A binder at this site has to cover exposed hydrophobic side chains while also satisfying the arginines and asparagines that lie among them. The target is the ACT domain of the bifunctional uridylyltransferase/uridylyl-removing enzyme from Zymomonas mobilis subsp. mobilis, and the binder is an antibody Fv. All structures and outcomes here are computed predictions, with nothing measured in a lab.

Target sequence: VIEVNAQDRPALLHDLGCALFNARLTISSAHIATYGERAVDVFYVSDLFSHKITNQNRLKAIEKRLLAAADAARISEK

Starting design: VH: QVQLQQWGAGLLKPSETLSLTCAVYGGSSSGYFDSWIRQPPGKGLEWIGEINSGGSINYNPSLKSRVTMSVDTSKNQFSLKVSSVTAADTAVYFCARGSIKLGGYAVWGKGTTVTVSS VL: QSVLTQPPSASGTPGQRVSISCSGSSSDIDDYYVWWYQQLPGTAPKLLIFGNNKRPSGVPDRFSGSKSGTSASLAISGLRSEDEADYYCAAWDYDDFSWVFGTGTKVTVL

A model of the two together, with the target as the first chain:
């Protein structure tokens, strides 16, 4: 499970989907929520062969890539 | 029936920029990764990088500072540039295409021999 | 950075079984799927095995892959003279988002 909390913007979901594809991940399900100007999206992802990613270092690397993709056009959130 | 044809300059001097192009014939519009892999004479394979069908790029971390890949979607071509070449960049360079379904590279070009003079 | 180590060579006579190992550090290969490529002399590599043990269409079933812990293996049963080639394992590194190829094994048919 990977949660992305970022400023909602045009193409946010597209950019996150591209980053997941680039990481060799597929989405098994997603919960998409918008609260005001914020998107709180939860992705349930699996690898190329439909297995869960459980290694914490890999999960951290994936989260870093997704946050970078979300923040590419984001101005400020904090 | 995806086919790859590749070309580019094969003889370079140190400090020049290597430029190679690969044309894709056939193949699907999505779910693919286009890559460059090189093989120095008598040695193994080294992955250089890839561009996926969505336009995102991954590079070999050890080469990232000198490598640029690009795509020309109107011509179904993708390209490699390697700056500041040395004799260590002498190799056969292959282009290849992989898919999300297989996860690896099922289709390869025939290779381009690149020699960097010393 | 991950390294996938293979024996530099392996050999057998026609009809025999040859196995090639692919080893990484315990944290690298244990967590990764392994691919295998065959490279006949003077040609580009060919995808032989994907996802540890799956064969693409057109690859004979005498080629098989397996993975246990930190080691992966390619087996060639019923060895034939046309199997004389270099074989490379590969893995996708989720830490660096890159492919790592093994050091390569030359298979000789005696």
């Amino acid at each position: 499970v990977i949660e992305v909390n970022a400023q909602d913007r045009p193409a946010l979901l597209h950019d996150l989907g591209c980053a997941l594809f680039n990481a060799r991940l597929t989405i098994s399900s997603a919960h998409i929520a918008t609260y005001g100007e914020r998107a709180v999206d939860v992705f349930y992802v699996s690898d190329l062969f439909s297995h869960k990613i459980t290694n914490q270092n890999r999960l951290k690397a994936i989260e870093k890539r997704l946050l970078a993709a979300a923040d590419a056009a984001r101005i400020s959130e904090k | 029936q995806v086919q790859l044809q590749q070309w580019g300059a094969g003889l370079l001097k140190p400090s020049e920029t290597l430029s190679l192009t690969c044309a894709v014939y056939g193949g699907s519009s999505s779910g693919y990764f286009d890559s460059w892999i090189r093989q120095p004479p008598g040695k193994g394979l080294e992955w250089i990088g890839e561009i996926n069908s969505g336009g995102s790029i991954n590079y070999n971390p050890s080469l990232k500072s000198r490598v640029t890949m690009s795509v020309d979607t109107s011509k179904n071509q993708f390209s490699l540039k390697v700056s500041s070449v040395t004799a260590a960049d002498t190799a056969v360079y292959f282009c290849a295409r992989g898919s999300i379904k297989l996860g690896g590279y099922a289709v390869w070009g025939k290779g381009t021999t690149v020699t960097v003079s010393s | 950075q991950s390294v996938l180590t293979q024996p530099p060579s392996a050999s057998g006579t026609p009809g025999q079984r040859v196995s090639i190992s692919c080893s990484g550090s315990s944290s690298d290969i244990d967590d990764y799927y392994v691919w295998w490529y065959q490279q006949l002399p003077g040609t580009a590599p060919k995808l032989l095995i994907f996802g540890n043990n799956k064969r693409p269409s057109g690859v004979p079933d005498r080629f098989s892959g397996s993975k246990s812990g930190t080691s992966a293996s390619l087996a060639i049963s019923g060895l034939r003279s046309e199997d004389e080639a270099d074989y490379y394992c590969a893995a996708w590194d989720y830490d660096d988002f890159s492919w790592v190829f093994g050091t390569g094994t030359k298979v000789t048919v005696l």

Binder residues carry H: or L: for the heavy or light chain, and target residues have no prefix. Numbering is sequential along each chain. At the start, the heavy chain covers Phe21, Asn22 and Arg24, while the light chain surrounds Phe49 and reaches the helix bearing Arg58 and Arg65. Each round is built on and compared with the best design so far, and mutations carry forward only where stated.

Round 1 makes L:p.Tyr94Phe in CDR-L3, where the tyrosine rests against Arg58. The design ranks about the same. Phenylalanine keeps that contact and adds Ile62, so the hydroxyl seems dispensable here.

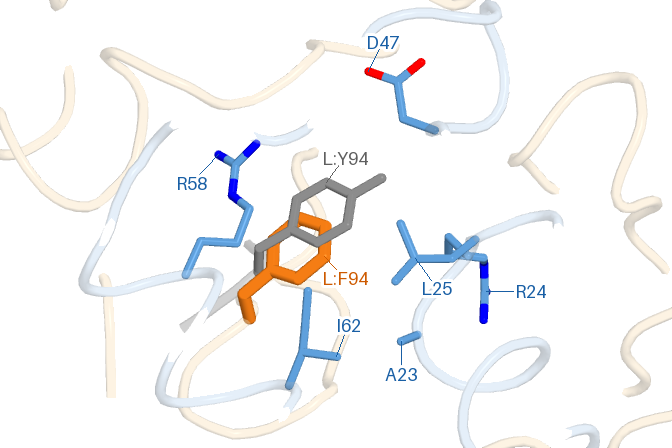
L:p.Tyr94Phe near Arg58 and Ile62, with the old side chain gray, the new one orange and target residues blue. Each close-up shows one of several predicted models, with close polar atoms joined by dashes; a bond that most other predictions lack is treated as absent in the text.

Round 2 tries H:p.Ile57Val + L:p.Trp99Val, at residues that graze Asn22 and Arg24, respectively. The ranking hardly moves. H:Val57 makes a backbone hydrogen bond to Asn22, and L:Val99 stays marginal. CDR-H3 gains hydrogen bonds to Arg24, perhaps offset by lost light-chain packing on Leu48 and Phe49.

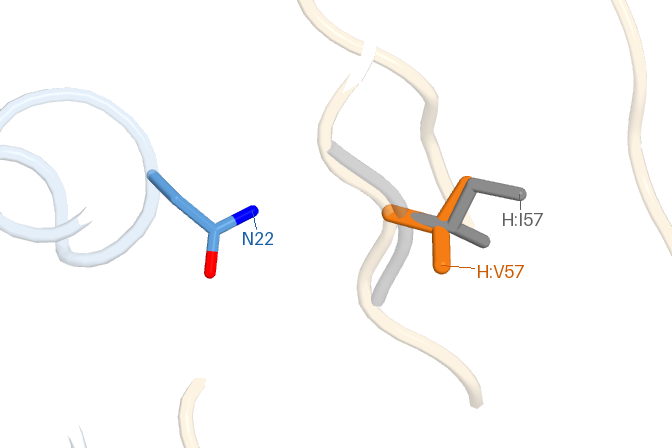
H:p.Ile57Val beside Asn22.

In round 3, L:p.Asp31Glu lengthens a CDR-L1 residue that hydrogen-bonds to Asn55 and, through its backbone, to Arg58. The modelled interface holds steady. Glutamate preserves both bonds and leans on Asn55, suggesting that either acid fits.

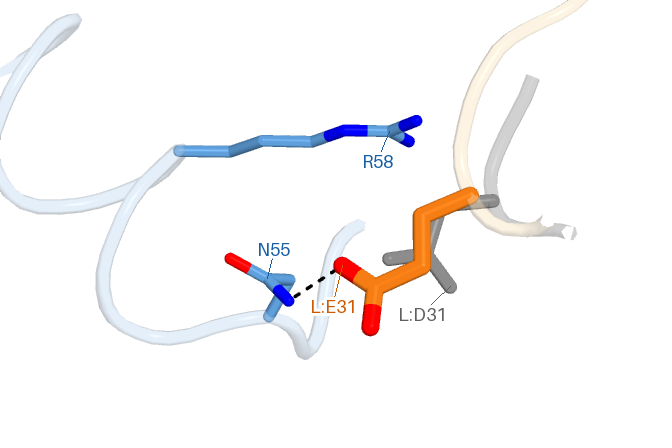
L:p.Asp31Glu with Asn55 and Arg58.

Round 4, L:p.Phe97Asp, replaces a CDR-L3 ring lying against Ala23, Ala61, Ile62 and Arg65. The rank is essentially unchanged. Aspartate forms a salt bridge with Arg65, which may compensate for the missing ring and for hydrogen bonds lost elsewhere.

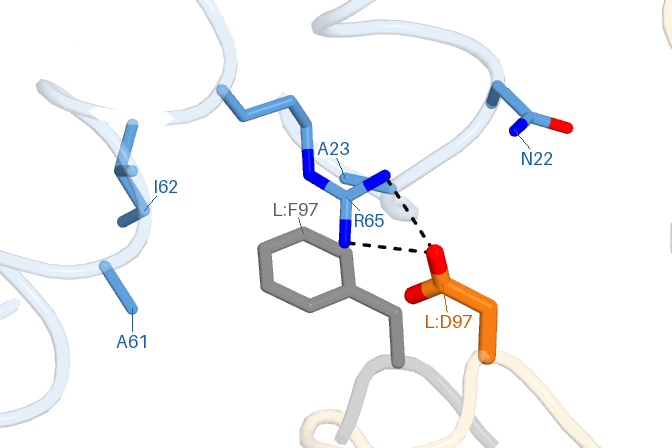
L:p.Phe97Asp among Ala23, Ala61, Ile62 and Arg65.

Round 5 combines H:p.Phe33Asp + L:p.Gly51Trp. The CDR-H1 phenylalanine contacts Phe21 and Arg24, and the CDR-L2 glycine just reaches Phe49. The pair ranks worse. The binder cannot be placed reliably, so contacts do not reveal which mutation is responsible.

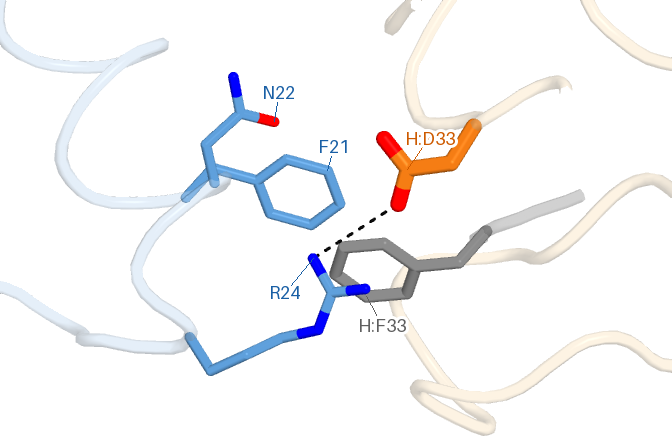
H:p.Phe33Asp near Phe21 and Arg24.

Round 6 introduces H:p.Gly54Ile + H:p.Ser56Asn + L:p.Ile29Phe. In CDR-H2, the glycine skims Cys18 and Phe21 and the serine meets Asn22; L:Ile29 has no lasting target contact. The modelled interface improves, and all three carry forward. H:Ile54 now packs against Cys18 and Phe21, H:Asn56 stays on Asn22, and L:Phe29 remains off the interface. Covering that hydrophobic helix face is a likely benefit, although no mutation is isolated.

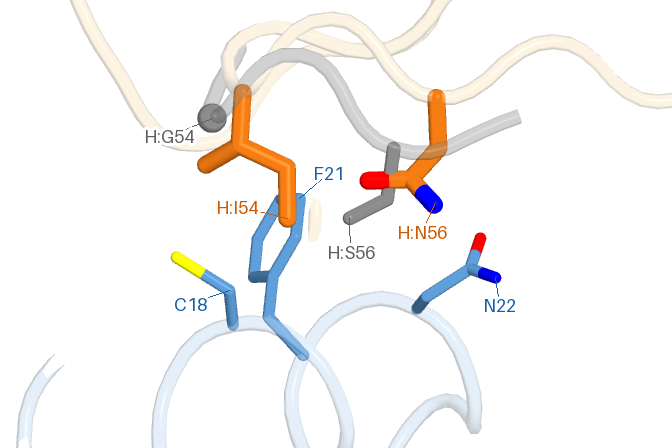
H:p.Gly54Ile + H:p.Ser56Asn with Cys18, Phe21 and Asn22.

In round 7, H:p.Ser53Lys + H:p.Ile54Arg replaces a serine at the edge of Phe21 and the isoleucine covering Cys18 and Phe21. This design ranks worse. The lysine finds no steady partner, while the arginine hydrogen-bonds to His14 and retains Cys18 but leaves Phe21. Charged side chains probably suit this nonpolar patch poorly.

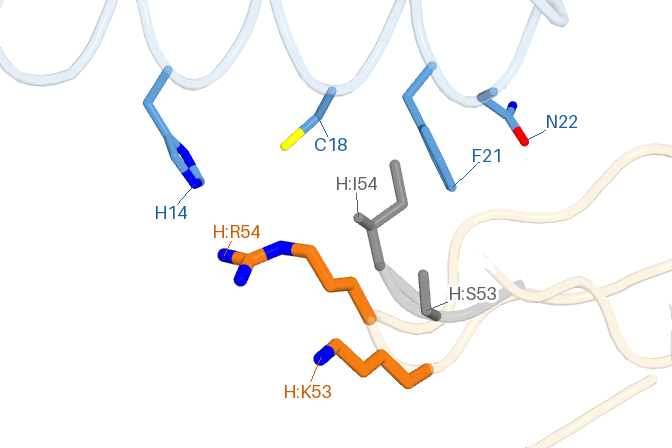
H:p.Ser53Lys + H:p.Ile54Arg near His14, Cys18 and Phe21.

Round 8 makes H:p.Asn58Gln + L:p.Tyr33Phe + L:p.Tyr94Glu. H:Asn58 hydrogen-bonds to Asn22, L:Tyr33 bonds to Asp47 and His51 while lying on Phe49, and L:Tyr94 touches Arg58. The modelled interface deteriorates sharply, and no dependable arrangement emerges. Losing the hydrogen-bonding hydroxyl of L:Tyr33 is one plausible cause among the three changes.

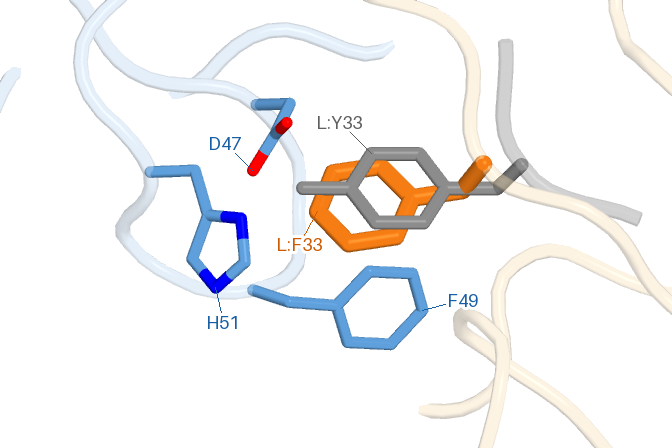
L:p.Tyr33Phe with Asp47, Phe49 and His51.

Round 9 tests H:p.Ile100Leu + L:p.Gly51Leu, changing the CDR-H3 residue on Phe21 and Leu48 and the glycine near Phe49. The result ranks far worse, with the binder's position uncertain. As in round 5, a side chain at L:51 may crowd the interface, though the altered branching at H:100 could also matter.

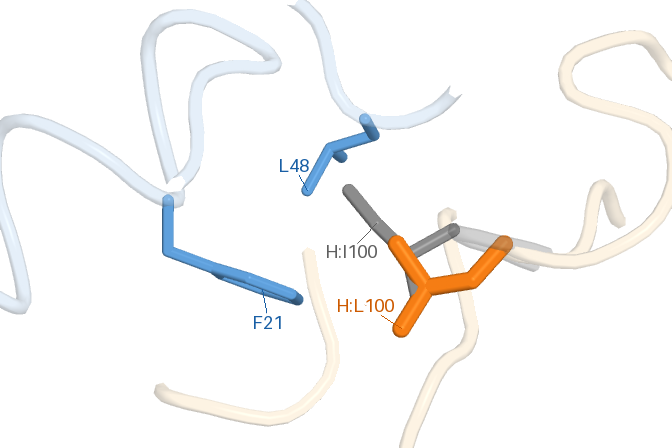
H:p.Ile100Leu beside Phe21 and Leu48.

Round 10 brings together L:p.Tyr94Phe + L:p.Phe97Asp. The tyrosine sits on Arg58, and the phenylalanine now on Asn22, Ala23 and Arg65. The combination ranks better and is kept. L:Phe94 holds Arg58, and L:Asp97 pairs with the charge of Arg65. Each was neutral alone in the starting design, and the contacts do not explain the difference.

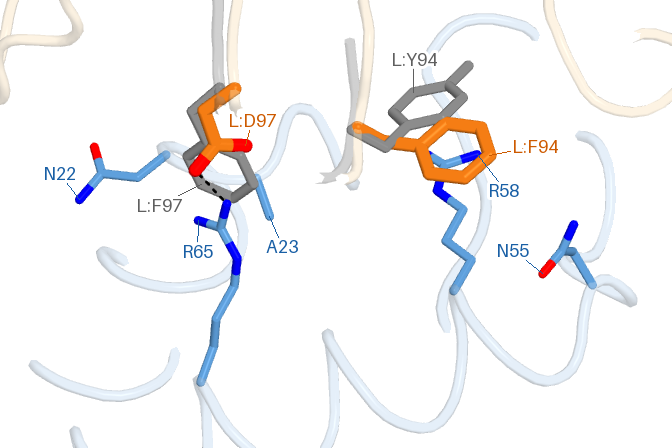
L:p.Tyr94Phe + L:p.Phe97Asp near Arg58 and Arg65.

In round 11, L:p.Asp95Thr + L:p.Asp97Phe replaces an aspartate with no steady partner and the one bridging to Arg65. The modelled interface improves, making this the best design so far. L:Thr95 meets Asn57, and L:Phe97 again covers Asn22, Ala23 and Arg65. Nearby, L:Asp28 gains a hydrogen bond to Asn57, L:Trp92 reaches Ala23 and L:Phe94 reaches Asn55. A less acidic CDR-L3 may settle more closely against the target.

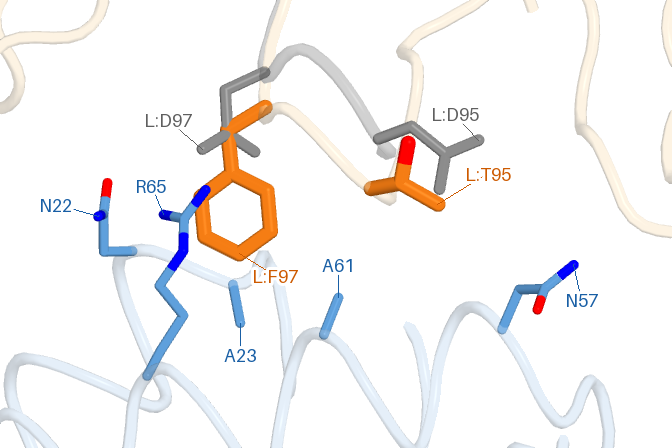
L:p.Asp95Thr + L:p.Asp97Phe with Asn22, Ala23, Asn57 and Arg65.

Round 12 applies H:p.Ile54Gly + L:p.Phe94Tyr + L:p.Thr95Asp. The outgoing residues touch Cys18 and Phe21, Asn55 and Arg58, and Asn57, respectively. The design ranks far worse. L:Tyr94 keeps Arg58 and hydrogen-bonds to the Arg24 backbone, but H:Gly54 leaves its patch, L:Asp95 only brushes the target, and L:Asp28 loses its bonds to Asn55 and Asn57. Losses on both chains probably contribute.

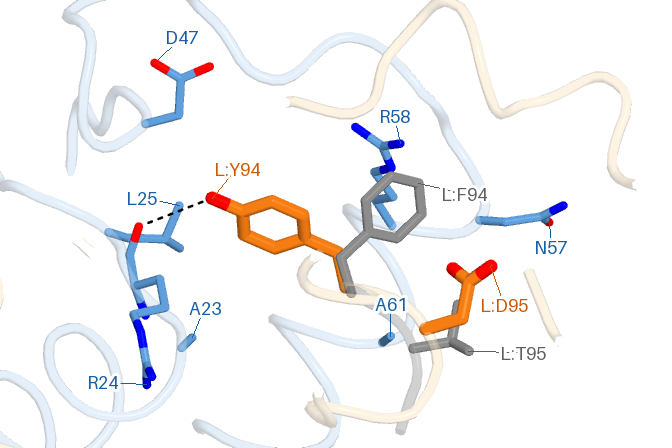
L:p.Phe94Tyr + L:p.Thr95Asp near Arg24, Asn57 and Arg58.

Round 13 is H:p.Leu102Ile + L:p.Phe94Leu, at a leucine grazing Phe49 and the ring on Asn55 and Arg58. The modelled interface deteriorates greatly. H:Ile102 remains peripheral, while L:Leu94 keeps only Arg58, and the bond from L:Asp28 to Asn57 disappears. Leucine may lack the broad face that supports this corner, though its effect is not isolated.

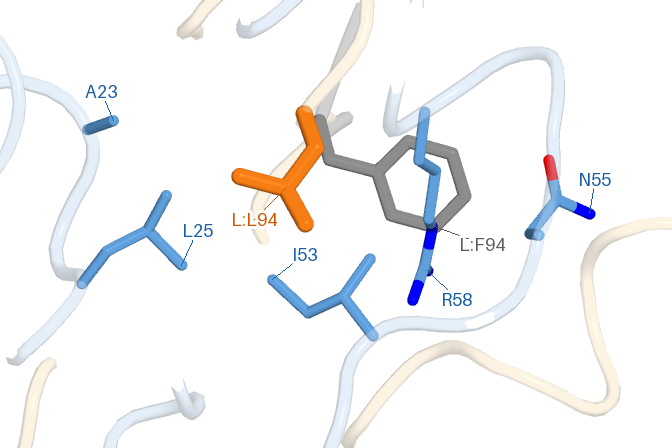
L:p.Phe94Leu beside Asn55 and Arg58.

In round 14, H:p.Ile54Leu + H:p.Asn58Leu alters the residue covering Cys18 and Phe21 and a hydrogen-bond partner of Asn22. The ranking stays about level. H:Leu54 covers the same patch, and H:Leu58 rests against Asn22. Either aliphatic shape seems acceptable at H:54, and the hydrogen bond appears replaceable.

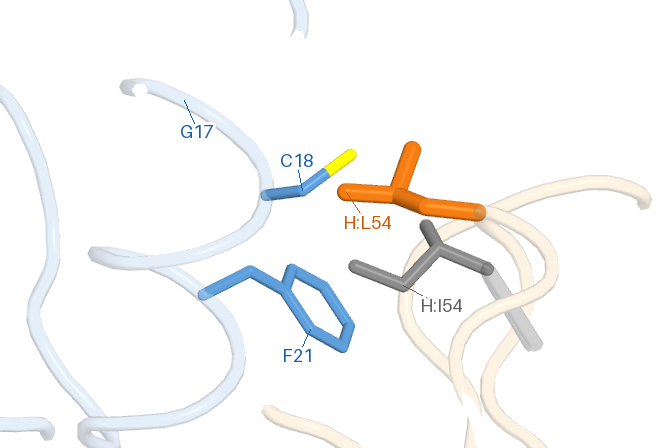
H:p.Ile54Leu with Cys18 and Phe21.

Round 15 makes H:p.Phe33Asp alone, removing the ring that contacts Phe21 and Arg24. It ranks better and carries forward. H:Asp33 takes over the salt bridge to Arg24 from H:Glu50, possibly because it is better placed to meet the guanidinium group. This casts suspicion on L:p.Gly51Trp in round 5, although the surrounding design has since changed.

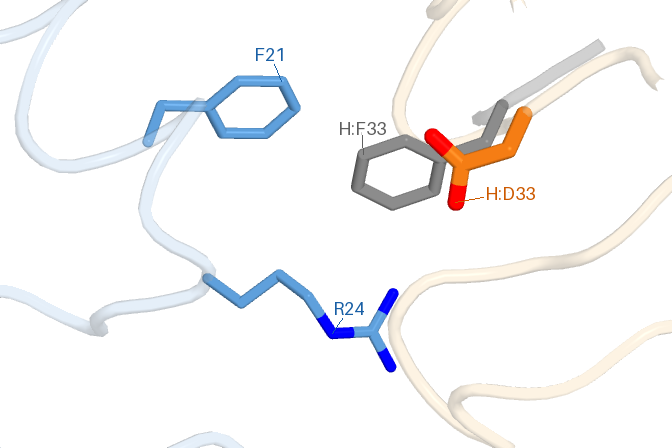
H:p.Phe33Asp beside Phe21 and Arg24.

Round 16 tries L:p.Gly51Trp + L:p.Asp96Tyr, at residues in faint contact with Phe49 and Arg65, respectively. The design ranks far worse and yields no trustworthy complex. Every design that enlarges L:Gly51 has lost ground, which suggests tight space or a backbone that needs glycine, but each also carries another mutation.

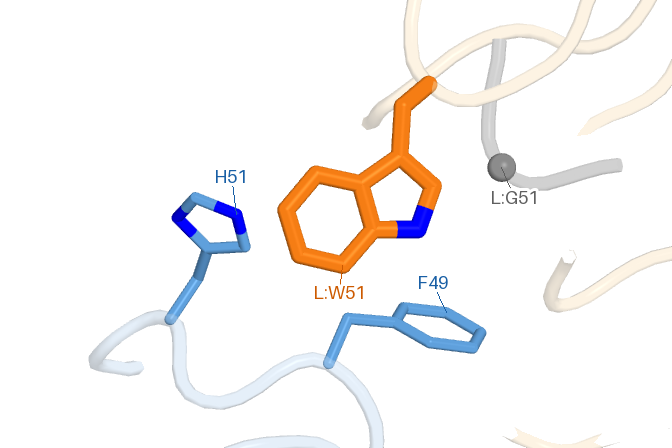
L:p.Gly51Trp near Phe49 and His51.

In round 17, L:p.Asp28Tyr replaces the CDR-L1 carboxylate that hydrogen-bonds to Asn55 and Asn57. The modelled interface deteriorates markedly. Tyrosine only skims these asparagines, and L:Asp31, L:Phe94 and L:Thr95 also lose interactions with them. The compact acceptor probably anchors a wider network.

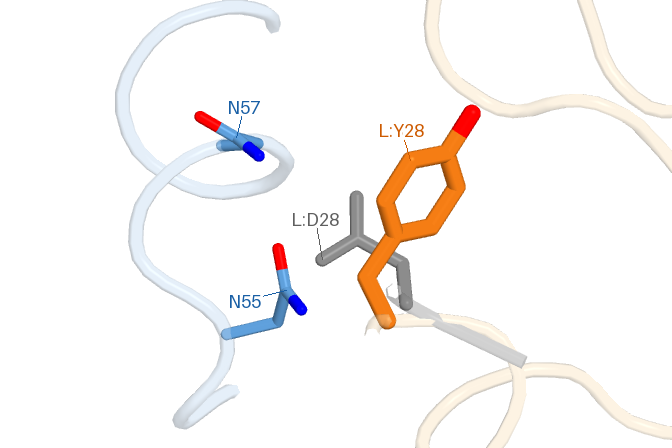
L:p.Asp28Tyr with Asn55 and Asn57.

Round 18, L:p.Tyr33Arg, changes the tyrosine that bonds to Asp47 and His51 and lies against Asp47 and Phe49. It ranks far worse, leaving the binder without a reliable placement. Arginine could in principle pair with Asp47, but apparently cannot stand in for a rigid ring tipped with a hydroxyl.

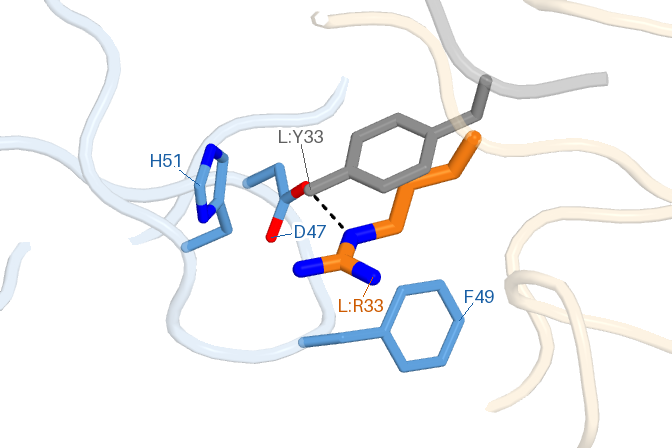
L:p.Tyr33Arg near Asp47, Phe49 and His51.

The overall best design comes from round 15. It ranks far better than the start, has a confidently predicted interface, and carries H:p.Phe33Asp + H:p.Gly54Ile + H:p.Ser56Asn + L:p.Ile29Phe + L:p.Tyr94Phe + L:p.Asp95Thr.

Final design: VH: QVQLQQWGAGLLKPSETLSLTCAVYGGSSSGYDDSWIRQPPGKGLEWIGEINSIGNINYNPSLKSRVTMSVDTSKNQFSLKVSSVTAADTAVYFCARGSIKLGGYAVWGKGTTVTVSS VL: QSVLTQPPSASGTPGQRVSISCSGSSSDFDDYYVWWYQQLPGTAPKLLIFGNNKRPSGVPDRFSGSKSGTSASLAISGLRSEDEADYYCAAWDFTDFSWVFGTGTKVTVL

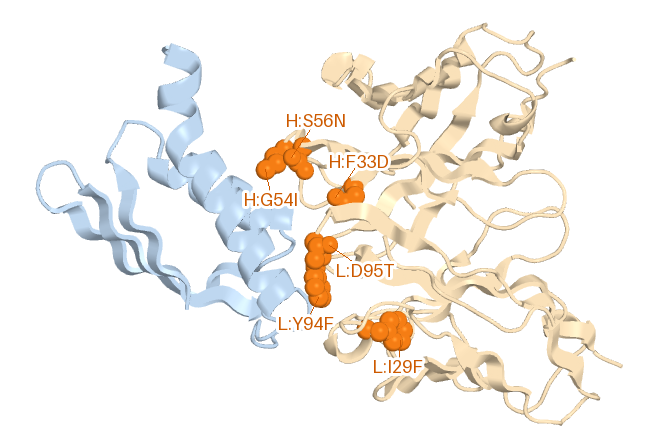
The final complex, with the target pale blue, the binder pale orange and side chains that differ from the start as orange spheres.

On the heavy chain, the predictions favor aspartate at H:33 facing Arg24 and isoleucine or leucine at H:54 over Cys18 and Phe21, with H:Ile100 retained against Phe21 and Leu48. On the light chain, they favor tyrosine at L:33 for Asp47, Phe49 and His51, aspartate at L:28 for Asn55 and Asn57, and either acid at L:31. In CDR-L3 the preferred combination is L:Phe94, L:Thr95 and L:Phe97, though L:97 also tolerates aspartate opposite Arg65.

The clearest things to avoid are arginine at L:33 and tyrosine at L:28. Evidence from combined mutations also argues against bulk at L:51, glycine or arginine at H:54, and nonaromatic residues at L:94.